The surface this nanobody covers is formed by several helices and the loops beside them, and it mixes charged, aliphatic and aromatic side chains. It belongs to a homeodomain-like domain protein from Thermaceae.

The target sequence: MSRRIAPIDWAESAEELEELYRREKHLERRKRLQAMWLVRRGKEAQEAAKKVGIGRKTLSRWLGWYRAGGSKSAEPGWMKANSWN

The starting nanobody: QVQLVEYGGGSVQAGGYLRLSCVASGSISRIRAYGWYRQAPGKERELVASILLGIGEYYADSVKGRFTISRDNAKNTVYLQMNSLKPEDTAVYYCAAARGFSFTSAYWGQGTQVTVSS

Every structure and binding outcome described here is computed, and none has been measured. Residues are numbered sequentially along each chain, without an antibody numbering scheme. Each variant makes one swap in the binder's running best, initially the starting nanobody, and is compared with it.

What does R32I do in CDR1, where the binder's arginine lies against target Y66 and hydrogen-bonds to its backbone? Predicted affinity is much lower, and the model cannot place the variant reliably. Isoleucine is shorter and has no side-chain hydrogen-bond donor, so the loss probably reflects arginine's reach and bonding.

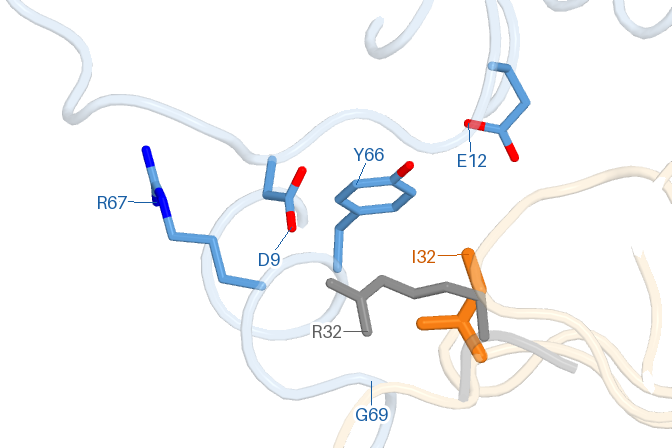
R32I near target D9, E12 and Y66, with the old side chain gray, the new one orange and target residues blue. The close-ups each come from a single predicted structure, whose polar contacts are dashed; the text goes by what most predictions agree on, which may be fewer bonds.

In CDR2, binder Y58 hydrogen-bonds to target E24 and R29 and rests against R29. How does Y58F fare? The modelled interface deteriorates sharply, leaving no dependable binding arrangement. Phenylalanine keeps the ring and lacks only the hydroxyl, which suggests that a polar tip matters between these charged residues.

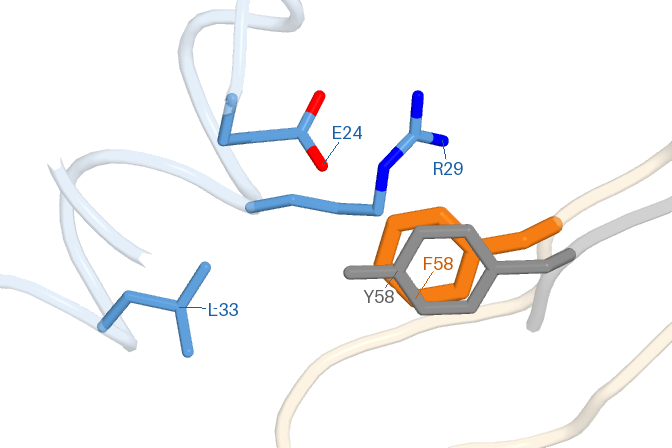
Y58F with target E24, R29 and L33.

What if the same tyrosine, the partner of target E24 and R29, is changed by Y58Q? The modelled interaction gets weaker. Glutamine still bonds to E24 but gives up both contacts with R29. Elsewhere, the backbone bond to target G70 shifts from binder I28 to I31, and binder R71 loses its bond to target G69. An amide seems to replace only part of what tyrosine supplies.

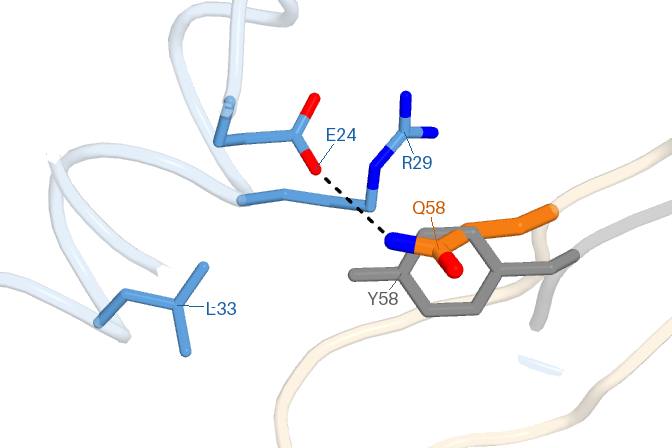
Y58Q with target E24, R29 and L33.

Binder I55, also in CDR2, nestles among target R29, R32, L33 and M36, and makes a backbone hydrogen bond to that R32. What follows from I55W? The variant is far less likely to bind, by the model, which finds no convincing placement for it. Tryptophan's double ring is probably too bulky for this space.

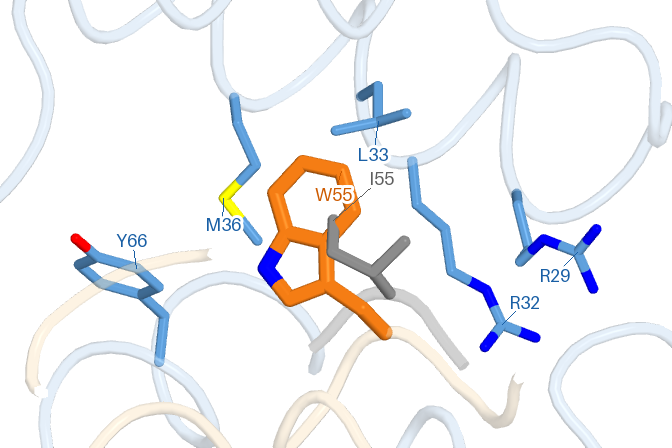
I55W laid onto the earlier design's pose, with target R29, R32, L33 and M36.

How does Y58E compare with the tyrosine that links target E24 and R29? Predicted affinity is lower. The glutamate ends up near the like charge of E24, the contacts with R29 disappear, and the bonds to target G69 and G70 change as they do with glutamine. Repulsion may contribute, though the contacts do not explain why glutamate costs less than phenylalanine.

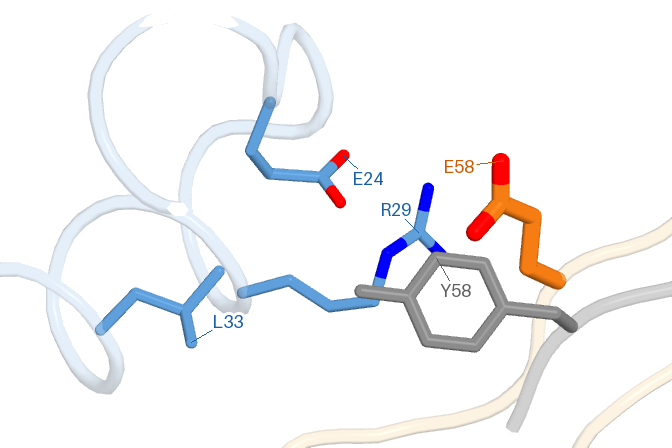
Y58E with target E24, R29 and L33.

Binder R32 touches target Y66 and bonds to its backbone. What is the effect of R32D? This swap is predicted to diminish binding greatly, and no trustworthy complex emerges. Aspartate, like isoleucine, is short and cannot donate arginine's hydrogen bond. It also brings a negative charge toward acidic target D9, a possible further penalty.

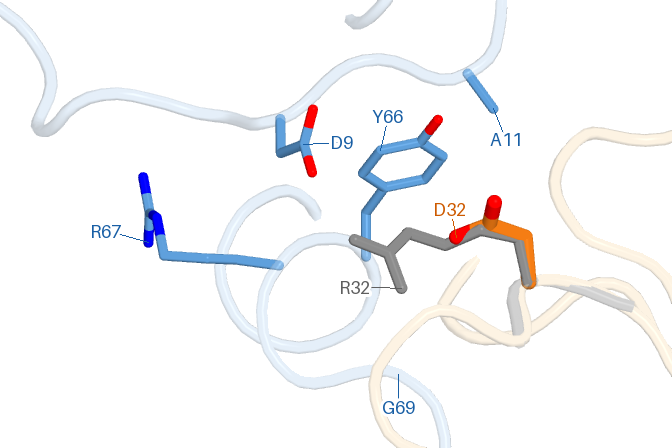
R32D laid onto the earlier design's pose, with target D9, Y66 and R67.

What happens with S29R, at a CDR1 serine that only grazes the target loop from R67 to G70? The modelled interface deteriorates. The new arginine bonds to target G70, but backbone to backbone, which needs no particular side chain. Other contacts rearrange: binder I55 leaves target M36, and binder R71 loses its bond to target G69. The long side chain may unsettle its neighbours without finding a partner of its own.

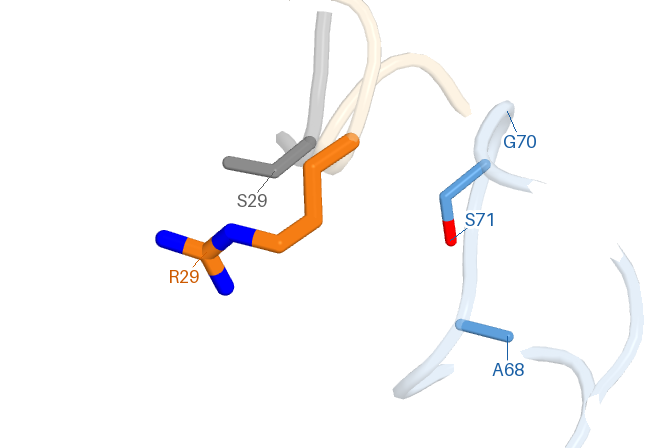
S29R with target A68, G70 and S71.

What does I55F make of the isoleucine's place among target R29, R32, L33 and M36? The modelled interaction gets much weaker, with no well-defined docking. Phenylalanine is hydrophobic, as isoleucine is, so the likely trouble is the size and flat shape of its ring.

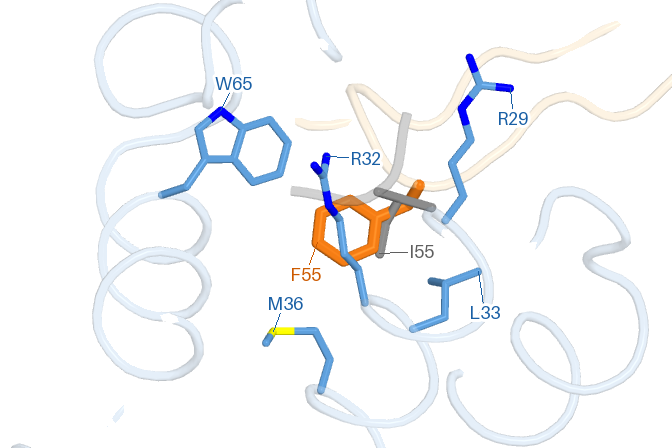
I55F with target R29, R32, L33 and M36.

And I55Q, which puts an amide among those same four target residues? Binding becomes far less likely, by the model, and the nanobody's position is again uncertain. A polar group is probably a poor match for L33, M36 and the hydrocarbon stems of the two arginines. Together with the aromatic swaps, this suggests that both shape and hydrophobicity count here.

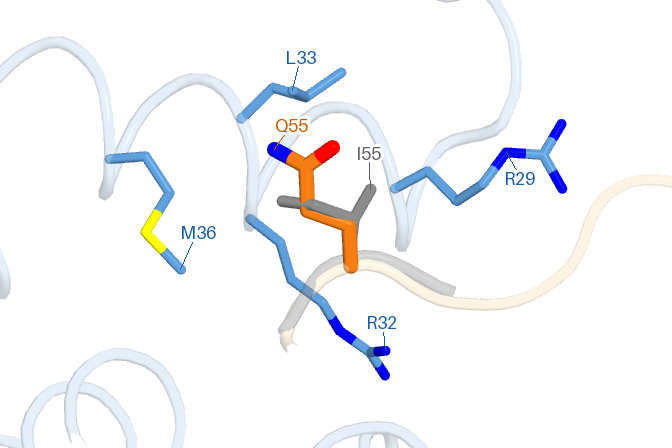
I55Q laid onto the earlier design's pose, with target R29, R32, L33 and M36.

In CDR3, binder G100 makes only faint contact with target A11 and E12. What comes of G100R? Predicted affinity is higher, and this variant becomes the running best. The arginine forms a salt bridge with target E16 and a hydrogen bond to the backbone of A11. Binder R32 also gains a bond to target Y66, while binder I55 loses its backbone bond to target R32. A long, positive side chain appears to exploit an acidic patch that glycine cannot reach.

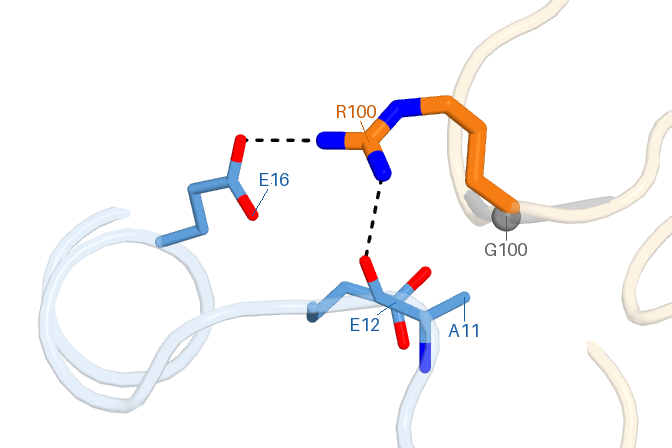
G100R with target A11, E12 and E16.

With R100 in place, how does G54E fare at a CDR2 glycine that lightly brushes target R32, M36, W62, W65, Y66 and W78? The modelled interface deteriorates badly. The glutamate lies against W65 and its backbone bonds to target R32, while binder I28 loses its packing against target G70. Burying a charge in this largely aromatic hollow probably costs more than the new contacts return.

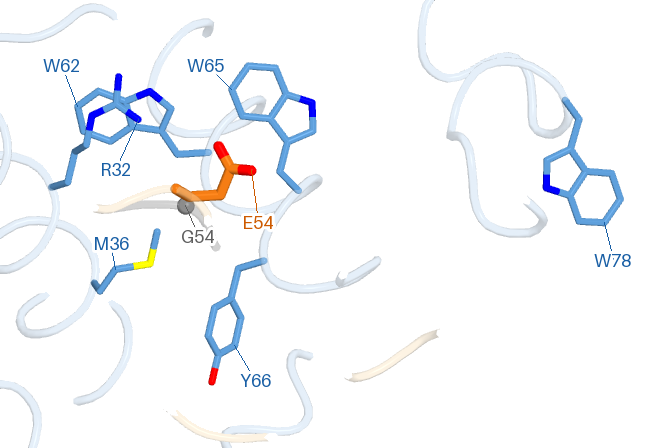
G54E with target R32, W62, W65, Y66 and W78.

Binder I55 still sits against target R29, R32, L33 and M36. What does I55V do? Predicted affinity is essentially unchanged, and the running best keeps its isoleucine. Valine drops the contact with R32 but holds the other three. Unlike tryptophan, phenylalanine and glutamine, it remains compact, branched and nonpolar, which seems to be what the site requires.

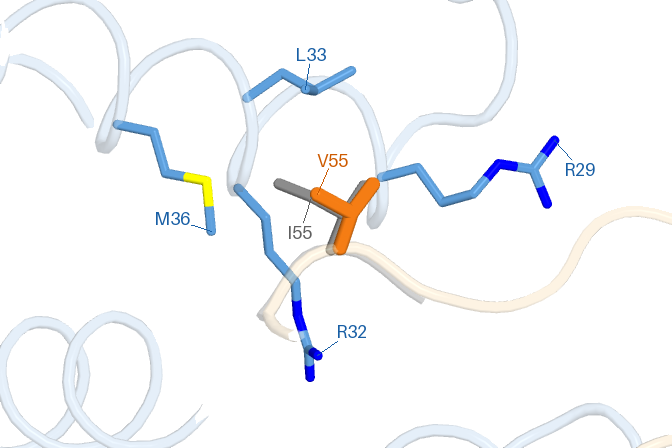
I55V with target R29, R32, L33 and M36.

Binder Y59 in CDR2 has no lasting contact with the target. What is the result of Y59F? The modelled interaction stays about as strong, and the swap is not carried forward. The phenylalanine merely skims target N85. Removing a hydroxyl is very costly one position earlier, but this one has no steady partner on the target to lose.

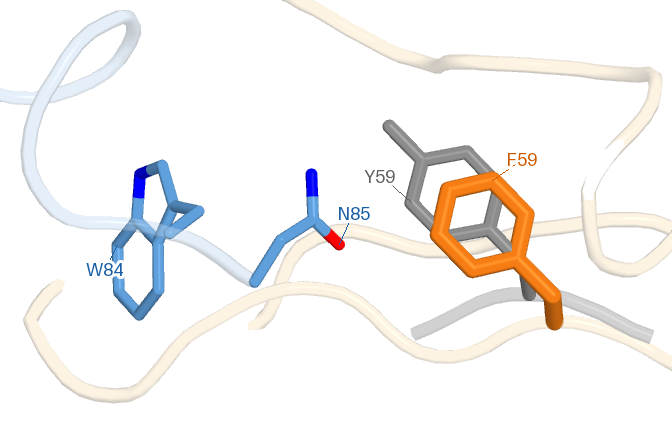
Y59F with target W84 and N85.

What about G54A, at the glycine loosely bordered by target R32, M36, W62, W65, Y66 and W78? It is predicted to boost binding and joins G100R in the running best. The alanine settles against Y66 and makes a backbone bond to target R32, although binder I55 and F101 lose touch with M36. Glutamate makes that backbone bond too, so the gain more likely comes from a small, uncharged methyl group filling the hollow.

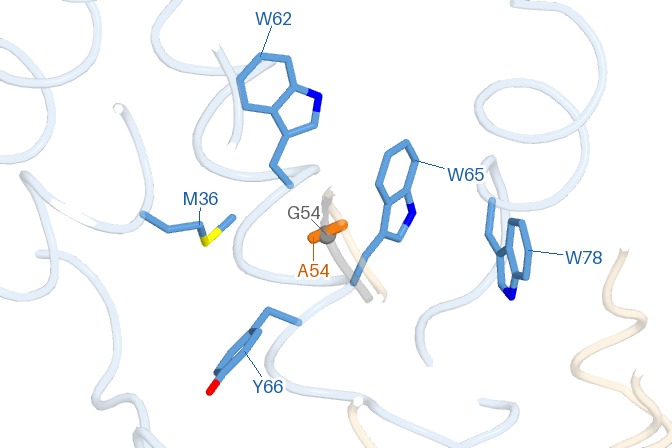
G54A with target M36, W62, W65, Y66 and W78.

Binder G56, in the same loop, just grazes target R29. How does G56E turn out? Predicted affinity is much lower, and the model settles on no credible complex. No contacts are available to explain this. The loop may need glycine's backbone flexibility, or the acid may be unwelcome near target E28.

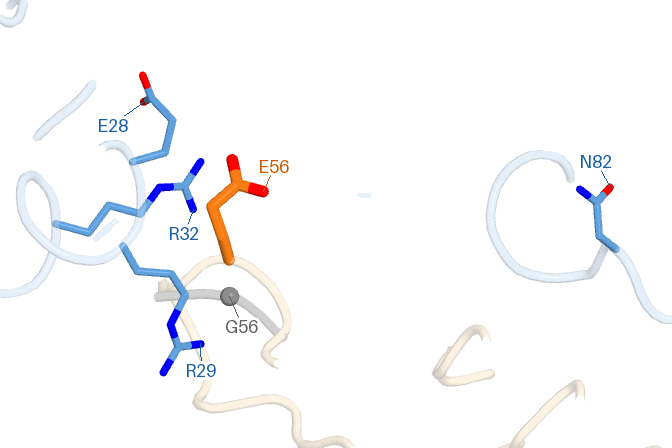
G56E with target E28, R29, R32 and N82.

What does R100I do, given that the binder's arginine pairs with target E16 and bonds to the backbone of A11? The modelled interaction gets far weaker. Isoleucine leans on A11 but makes neither polar contact. Binder R32 also loses its bond to the backbone of target Y66, and binder A54 loses its bond to target R32. Arginine's advantage over glycine thus seems to come from charge and hydrogen bonding, which bulk alone cannot supply.

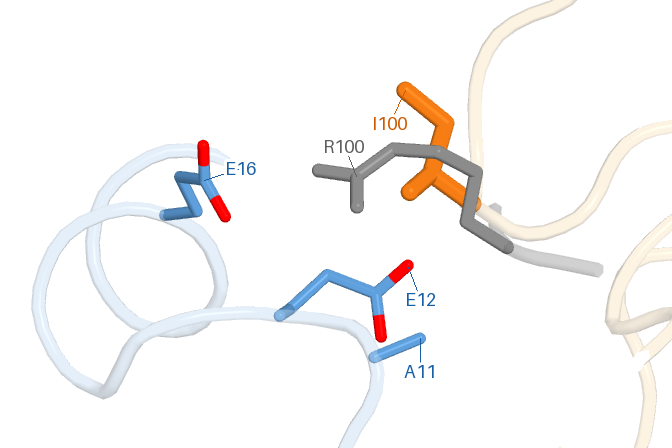
R100I with target A11, E12 and E16.

In CDR2, binder L53 rests on target G69. What changes with L53M? The variant is about as likely to bind, by the model, so the running best stands. Methionine covers the same glycine, while binder R71 loses its bond to that residue's backbone. This spot appears to tolerate another nonpolar side chain of similar size.

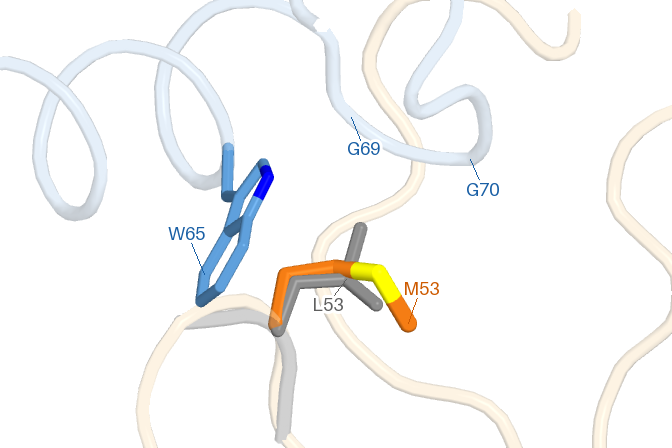
L53M with target W65, G69 and G70.

How does L53I compare with the leucine lying against target G69? The modelled interface improves, and the swap is kept. Isoleucine touches the same glycine, while binder I51 and N73 lose contact with target W78 and E75, respectively. The contacts do not explain the gain. Isoleucine branches closer to the backbone than leucine or methionine, which might steady the loop.

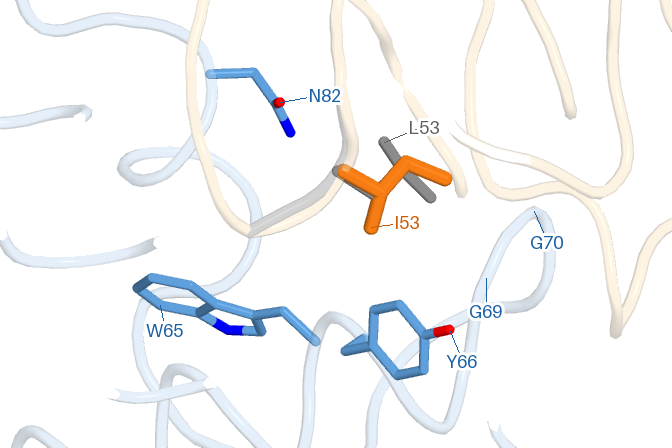
L53I with target W65, Y66, G69 and G70.

The best design overall carries L53I, G54A and G100R, and its predicted affinity is far higher than that of the starting nanobody. The model places it on the target with confidence.

Its sequence: QVQLVEYGGGSVQAGGYLRLSCVASGSISRIRAYGWYRQAPGKERELVASILIAIGEYYADSVKGRFTISRDNAKNTVYLQMNSLKPEDTAVYYCAAARRFSFTSAYWGQGTQVTVSS

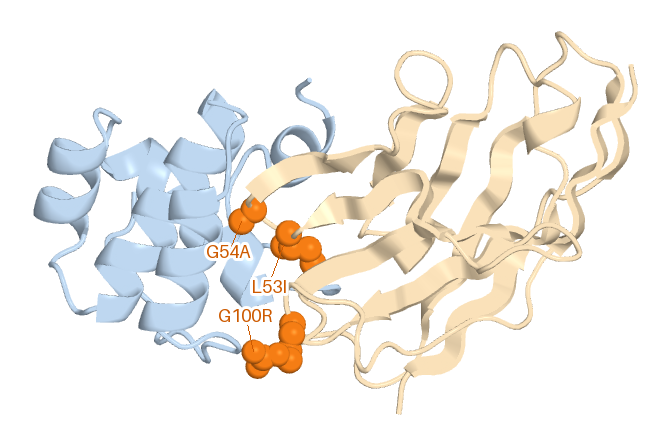
The whole final complex, with the target pale blue, the binder pale orange and the side chains that differ from the start as orange spheres.

For this target, the predictions favor a compact, nonpolar stretch of CDR2 supported by specific polar contacts. In that stretch, they prefer isoleucine at binder position 53, against target G69, and alanine at 54, against target W65 and Y66. Position 55 takes isoleucine or valine beside target R29 and L33, and 56 is best left as glycine, on the evidence of one swap.

The favored polar contacts come from tyrosine at binder position 58, bonding to target E24, and from two arginines. Binder R32 reaches target Y66 and the backbone of D9, and binder R100 reaches target E16 and the backbone of A11. Several other residues contribute in the model but are untested by swaps: binder F101 lies against target E12, L17, L20 and Y66, binder R30 pairs with target D9, and binder I28, E57 and R71 bond to target G70, R29 and G69, respectively.

The predictions argue against acidic side chains at binder positions 32, 54, 56 and 58, aromatic rings or glutamine at 55, and arginine at 29. They also disfavor trading Y58 for phenylalanine or glutamine, or either R32 or R100 for isoleucine.